# Fitting an antibody to a DUF86 domain-containing protein

How does an antibody grip a mostly helical surface where charged and hydrophobic side chains lie side by side? Covering hydrophobic groups is usually favorable, but pulling water away from a neighboring charge is costly unless a partner takes its place. This is the problem posed by our site on a DUF86 domain-containing protein from Methanomicrobiales. All structures and binding effects described here come from computation, not measurement.

Target sequence: MSKREVKLYLTDIDDAVSAIQSYTKDMTYEQLLVDRKTREAIILNFVVIGEAIKKIPQEVIDRHPEVPWKEFAGMRDKMVHGYFMISPAIIWETSRHDLAPLADAVKVLLRENA

Starting antibody Fv, with heavy and light variable domains: VH: EVQLVQSGAEVKKPGASVKVSCKASGYTSKWPLIHWVRQAPGQGLEWIGYIATDDDTPTYRRKFQGRVTMTADTSTSTVYMELSSLRSEDTAVYYCARKNPKIKPADGFAYWGQGTLVTVSS VL: DVQVTQSPSSLSASVGDRVTITCRSSQSSSGKYLLGKPSWYLHKPGKAPQLLIYERSKRTSGVPDRFSGSGSGTDFTLTISSLQPEDFATYYCQQYFFFTLTFGQGTKVEIK

The two are predicted to dock like this:
Amino acid sequence: MSKREVKLYLTDIDDAVSAIQSYTKDMTYEQLLVDRKTREAIILNFVVIGEAIKKIPQEVIDRHPEVPWKEFAGMRDKMVHGYFMISPAIIWETSRHDLAPLADAVKVLLRENA
Amino acid sequence: EVQLVQSGAEVKKPGASVKVSCKASGYTSKWPLIHWVRQAPGQGLEWIGYIATDDDTPTYRRKFQGRVTMTADTSTSTVYMELSSLRSEDTAVYYCARKNPKIKPADGFAYWGQGTLVTVSS
Amino acid sequence: DVQVTQSPSSLSASVGDRVTITCRSSQSSSGKYLLGKPSWYLHKPGKAPQLLIYERSKRTSGVPDRFSGSGSGTDFTLTISSLQPEDFATYYCQQYFFFTLTFGQGTKVEIK
């Protein structure tokens, strides 16, 4: 896979993380529960993240062992095969607490390949 | 308003299993994450894992992987934590706990069960 | 993995004293520190832990304003501005990281 192709997948991840963070800004969990459109938009962006992660070469993944790459890929698989039956609370916790290490690592990787 | 009521104390021999229950009452929140925390004598608090009761999906701390099983019965608003292959160092008070979902990102456990003492001795 | 270390492990103090407890997280991706907002708990023997502070500095409803939380990066502080008789307890900080939670080892505050 070329460095240009890896950069495209990293950009997809960065954009998807930024979108999720924007969607959940100033939102409460109770508001998320009644806002199906926002939940579906967040789910779509997690699918984008998980798909893009599966395209990243393992040697790139291994440079950032602090990122829960397998957990994000596992969420995508659950969403695709479980007909979007993942708990809204897990979506909320992941959106609020776990995106930052992924975002930071992706920004570093994008700068290194500039 | 929220009560988490746990099952009573247990005395077990090494190698056995124990199953502790935690029943939620007095609250209709849809927040499904129930966590388990223990404290061994003279030790600090130790997080074990959680279960999402709306899809019955557990997450375990790596140390406990393979020995702990968490399940939920939504019809009775009860979750269970089973710990197998017990050792003397598993003697502890076991707590269930959950966050307060009524405020914005509610980090930290606002609600705790009363604790269940599990004693593992020969 | 994330490690959370509190300092000191114990201290002796008198009613009215200012008490400061620190919490340090180790192992982080880009700065050797944990990004996050810790919670603080008070724990007395025979009782469930009580949440005092969440999101680094927000007091739980009913918690007196003598309790305050601060800090950034990997270093966080719980301060009790004027220790009261009911404050003799063990205090824990807690971090959330990568779908896991970690408690500090605890700080026992004892009467002098």

Residues are numbered sequentially along each chain, not by an antibody convention. Each mutant is made from the current lead, the best design so far, and compared with it.

## 1. Heavy L33Y and P101Y

What happens when heavy L33Y and P101Y put tyrosines into the binding loops CDR-H1 and CDR-H3? The mutant ranks worse than the start. Neither design settles into a reliable position on the target, so contacts cannot explain the loss, and the two substitutions cannot be judged separately.

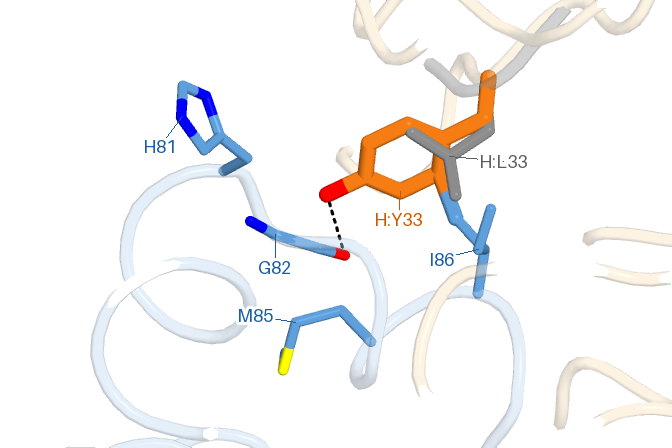
Heavy L33Y is shown with the old side chain in gray, the new one in orange, and target His81, Gly82, Met85 and Ile86 in blue. These views use one predicted model apiece and draw its polar contacts as dashes; the text counts only contacts that most of the models share.

## 2. Heavy L33W

How does a larger aromatic ring fare in CDR-H1, with heavy L33W alone? It brings a predicted loss. Tryptophan offers more surface than leucine but needs more room. With the docking still uncertain, we cannot tell whether crowding is responsible.

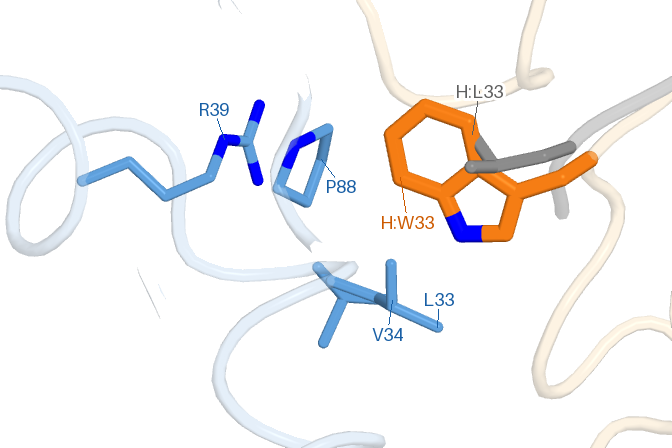
Heavy L33W appears with target Leu33, Val34, Arg39 and Pro88.

## 3. Heavy K99P and light S29L

What comes of pairing heavy K99P in CDR-H3 with light S29L in CDR-L1? The pair ranks worse. Proline removes a positive charge and restricts the backbone, while leucine replaces a small polar side chain with a hydrophobic one. No dependable model of the complex shows which change matters.

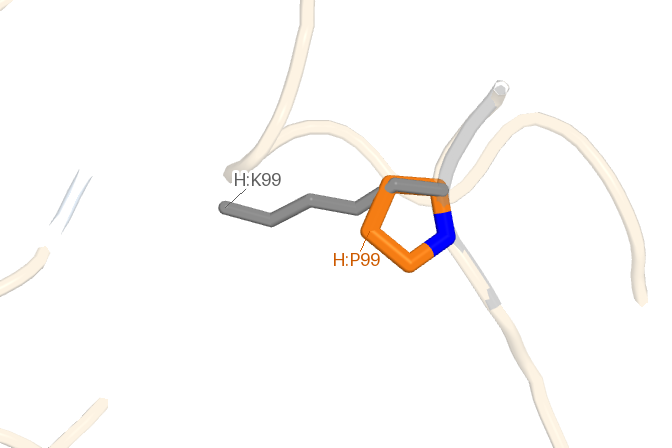
Heavy K99P is shown with no target residue near enough to draw.

## 4. Heavy P32D

Does heavy P32D, which frees the CDR-H1 backbone and adds a negative charge, change the ranking? It does, with a predicted loss. The binding geometry remains too uncertain to explain why, and the starting design is still the current lead.

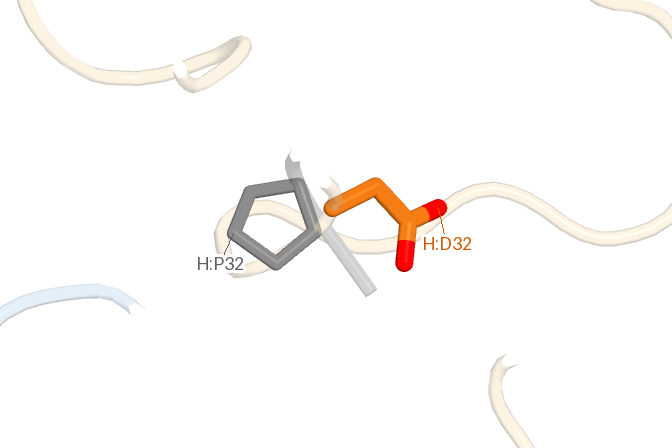
Heavy P32D appears without any target residue in drawing range.

## 5. Light L34I

What does light L34I do by swapping a CDR-L1 leucine for its isomer? It gives a large predicted gain and becomes the current lead. The antibody now takes a well-defined position, with light Ile34 resting against target Asp104.

Isoleucine branches closer to the backbone than leucine and favors different local shapes. A hydrocarbon touching an aspartate is hardly a strong attraction, so an effect on loop shape is a plausible inference.

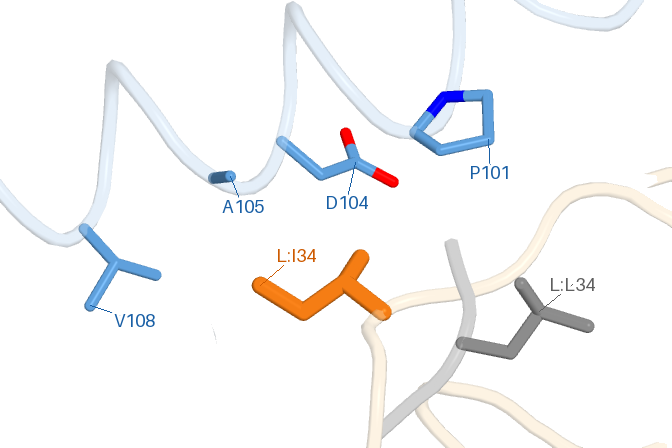
Light L34I is shown with target Pro101, Asp104, Ala105 and Val108.

## 6. Light Y96R

How does trading an aromatic ring for a positive charge, through light Y96R in CDR-L3, work out? The mutant ranks worse. Light Tyr96 lies against target His97. Arginine keeps that contact, reaches target Glu93, and forms salt bridges with both Glu93 and Asp98.

Its neighbors change too. Light Phe99 moves from target Thr94 to Ile90 and loses its backbone hydrogen bond to target Asp98, light Phe98 takes over the Thr94 contact, and light Ile34 leaves target Asp104. The new salt bridges may not repay this rearrangement and the cost of taking charges out of water.

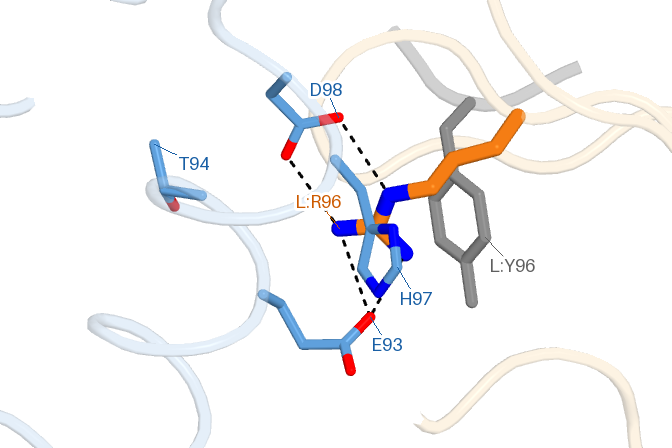
Light Y96R appears with target Glu93, Thr94, His97 and Asp98.

## 7. Heavy P105L

What if heavy P105L replaces a rigid CDR-H3 proline with a larger hydrophobic residue? A large predicted loss follows. Heavy Pro105 sits against target Arg96, whereas the leucine mutant has no reliable placement at all. Leucine may be too bulky here, or may favor a different loop shape.

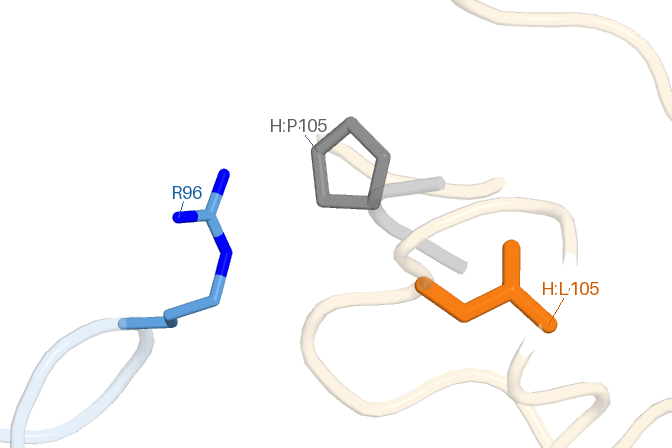
Heavy P105L is shown beside target Arg96.

## 8. Heavy P105N and light Y33V

How do heavy P105N, a neutral polar substitution in CDR-H3, and light Y33V in CDR-L1 behave together? They rank far worse. In the current lead, heavy Pro105 meets target Arg96 and light Tyr33 meets target Glu66; the mutant no longer docks convincingly. Valine lacks tyrosine's reach and asparagine lacks proline's rigidity, so either or both could be responsible.

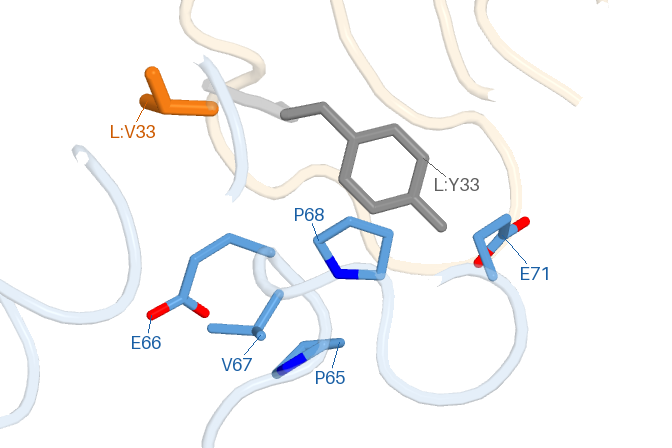
Light Y33V appears with target Pro65, Glu66, Val67, Pro68 and Glu71.

## 9. Heavy P105E

What does an acidic side chain do at the same CDR-H3 position, with heavy P105E? The predicted loss is large. Glutamate looks like a natural partner for target Arg96, which the proline touches, yet the modelled complex becomes uncertain. Opposite charges need suitable geometry to pair, and this side chain in this version of the loop may not supply it.

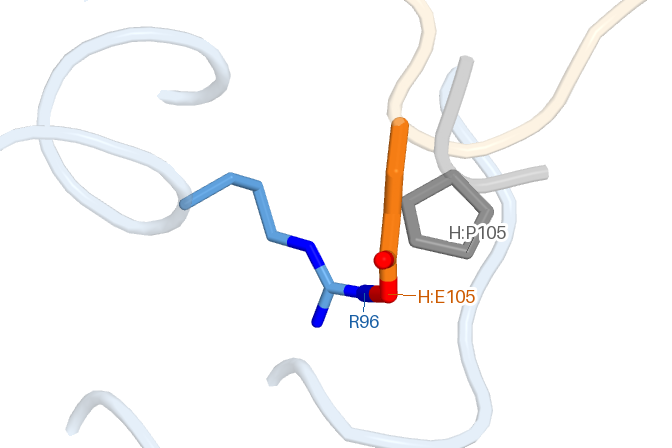
Heavy P105E is drawn with target Arg96.

## 10. Light L35Y

Where does light L35Y, which adds an aromatic ring to CDR-L1, leave the design? It ranks far worse. Light Leu35 makes no consistent contact with the target, but with tyrosine the antibody loses its defined placement. Direct contacts do not explain this, though the leucine may help support the loop.

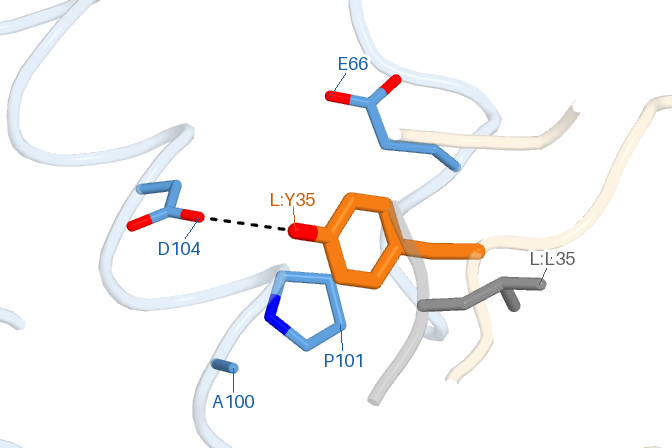
Light L35Y is shown with target Glu66, Ala100, Pro101 and Asp104.

## 11. Heavy D55G

What is the effect of removing a CDR-H2 side chain with heavy D55G? The result is a large predicted loss. Heavy Asp55 lies against target Ser87 and hydrogen-bonds to its backbone, while the glycine mutant cannot be placed with confidence. Glycine gives up those side-chain interactions and also makes the backbone more flexible, so a looser loop may be part of the cost.

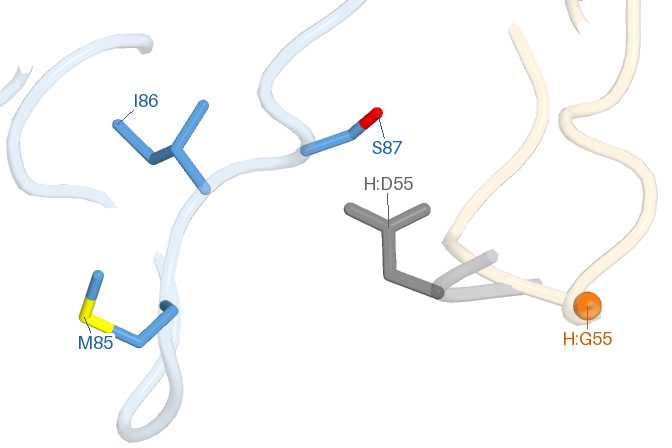
Heavy D55G appears with target Met85, Ile86 and Ser87.

## 12. Heavy P105D and D107I

What happens when heavy P105D and D107I move a negative charge two places along CDR-H3? This mutant ranks far better, and both substitutions join light L34I in the current lead. Where proline only touched target Arg96, heavy Asp105 forms a salt bridge with it and also contacts target His97. Heavy Ile107 gives up the old aspartate's hydrogen bond to His97 but stays against that residue.

The antibody shifts as well. Heavy Lys104 leaves target Thr28 to lie on Trp92 and hydrogen-bond to the backbone of target Lys25 and Met27. Heavy Leu33 parts from target Glu93, and light Ile34 from target Asp104.

Aspartate may position its charge better than the longer glutamate, or an acid at heavy 105 may help only once the acid at heavy 107 is gone. This mutant cannot divide the credit.

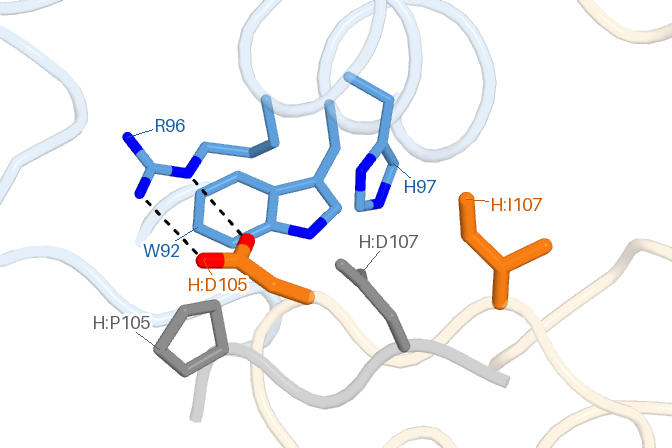
Heavy P105D and D107I are shown with target Trp92, Arg96 and His97.

## 13. Heavy W31A and D105P

How does the design respond to heavy W31A in CDR-H1 together with heavy D105P, which restores the CDR-H3 proline? It suffers a large predicted loss, and its docking becomes unreliable. Heavy Trp31 spans target Tyr29, Ala89, Trp92 and Glu93, a patch too broad for alanine, and proline cannot make the salt bridge from heavy Asp105 to target Arg96. Either loss could contribute.

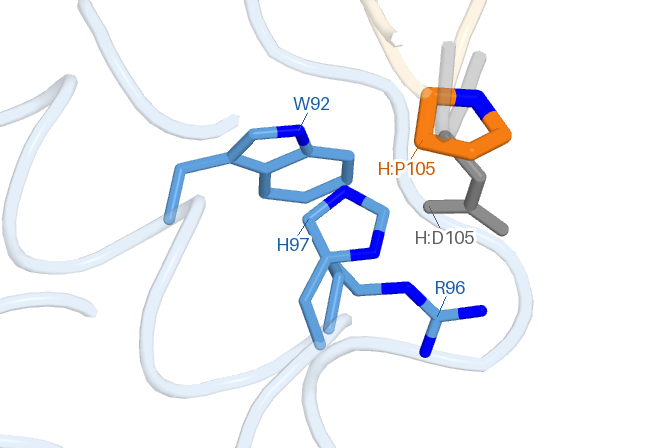
Heavy D105P appears with target Trp92, Arg96 and His97.

## 14. Light L101R

What does a positive charge further along CDR-L3 do, with light L101R? It yields a predicted gain and is carried into the current lead. Light Leu101 has no lasting target contact, and the arginine only grazes target Glu93. Meanwhile, heavy Asp55 loses its hydrogen bond to the backbone of target Ser87, so that bond appears dispensable here.

These contacts explain little. Longer-range attraction to the acidic target Glu93 is one possibility, and unlike light Y96R, this substitution sacrifices no interface aromatic.

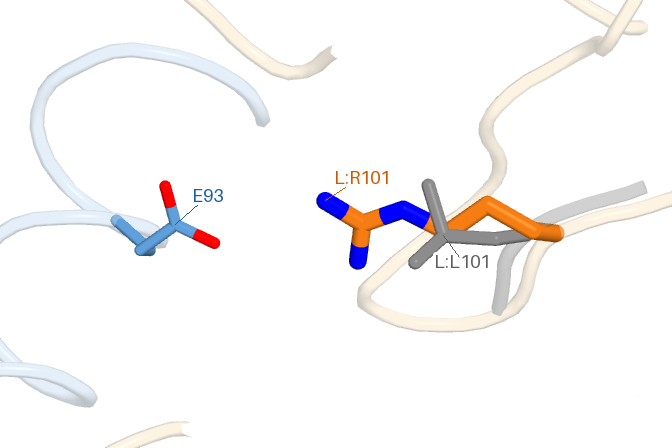
Light L101R is shown with target Glu93.

## 15. Heavy D105P

What does heavy D105P do on its own? The mutant ranks far worse. Proline touches target His97, but the salt bridge to target Arg96 disappears. Heavy Lys30 also leaves target Leu33, and heavy Leu33 and Tyr50 both leave target Ile90.

In exchange, heavy Asp55 touches target Ile86 and regains its bond to the Ser87 backbone, and light Tyr33 reaches target Ala100, evidently without making up the difference. This comparison isolates the value of heavy Asp105 when Ile107 is present, and suggests that its salt bridge helps seat the other loops.

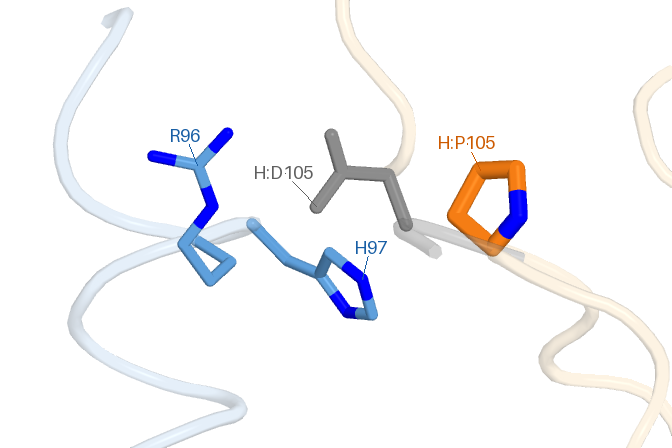
Heavy D105P is drawn with target Arg96 and His97.

## 16. Heavy K30R

Does it matter which positive side chain CDR-H1 carries, as in heavy K30R? The ranking is essentially unchanged, and the current lead keeps its lysine. Both residues touch target Leu33 and hydrogen-bond through their backbone to target Tyr29. Arginine adds a salt bridge to target Glu30, and the backbone of light Phe98 gains a hydrogen bond to target Asp98. These extra bonds may do little more than replace bonds to water.

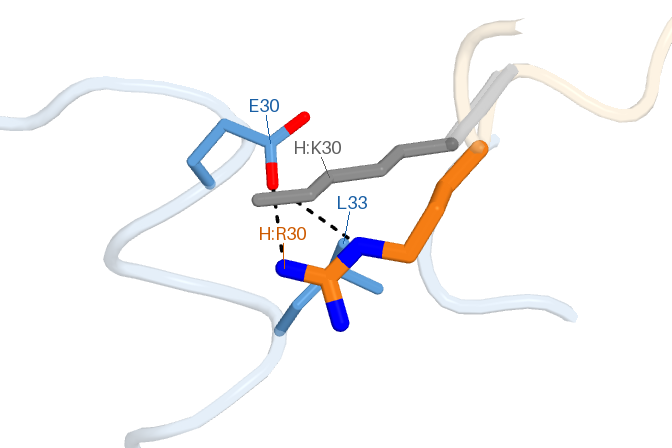
Heavy K30R appears with target Glu30 and Leu33.

## What this target wants from a binder

The best design overall is mutant 14, which carries light L34I and L101R with heavy P105D and D107I. It ranks far better than the start, and its interface is predicted with confidence.

Final sequence: VH: EVQLVQSGAEVKKPGASVKVSCKASGYTSKWPLIHWVRQAPGQGLEWIGYIATDDDTPTYRRKFQGRVTMTADTSTSTVYMELSSLRSEDTAVYYCARKNPKIKDAIGFAYWGQGTLVTVSS VL: DVQVTQSPSSLSASVGDRVTITCRSSQSSSGKYILGKPSWYLHKPGKAPQLLIYERSKRTSGVPDRFSGSGSGTDFTLTISSLQPEDFATYYCQQYFFFTRTFGQGTKVEIK

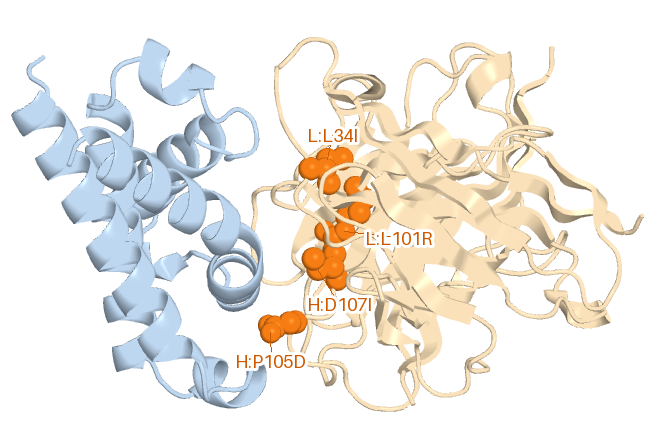
The whole final complex shows the target in pale blue and the antibody in pale orange, with side chains that differ from the start as orange spheres.

The predictions favor broad aromatic and hydrophobic coverage of the helices. Heavy Trp31 covers the patch around target Tyr29 and Trp92, while heavy Pro32, Leu33 and Tyr50 together cover target Ala89 and Ile90. Light Phe97, Phe98 and Phe99 spread across target Pro68, Phe72, Met75, Ile90 and Thr94. Light Tyr96 and heavy Ile107 meet target His97, and light Tyr33 rests on target Pro65 and Glu66.

Around this packing, they favor well-placed polar partners. The best supported is the short acid at heavy 105, paired with target Arg96 and accompanied by heavy Ile107, whose own contribution is never isolated. The model also pairs heavy Lys99 with target Glu93 and light Lys32 with target Glu71. Hydrogen bonds link heavy Asp54 to target Ser87, light Tyr96 to target Asp98, and heavy Lys104 to the target backbone. Some preferred residues make little or no contact in the final complex: light Ile34, Leu35 and Arg101, and heavy Asp55.

The predictions argue against proline at heavy 105, and against leucine or glutamate there, at least alongside heavy Asp107. They also disfavor glycine at heavy 55, tyrosine at light 35 and arginine at light 96, as well as aspartate at heavy 32 and tryptophan at heavy 33 in the starting design. An extra salt bridge is not enough by itself: the favored designs match the target's charges while keeping the aromatic side chains that cover its helices.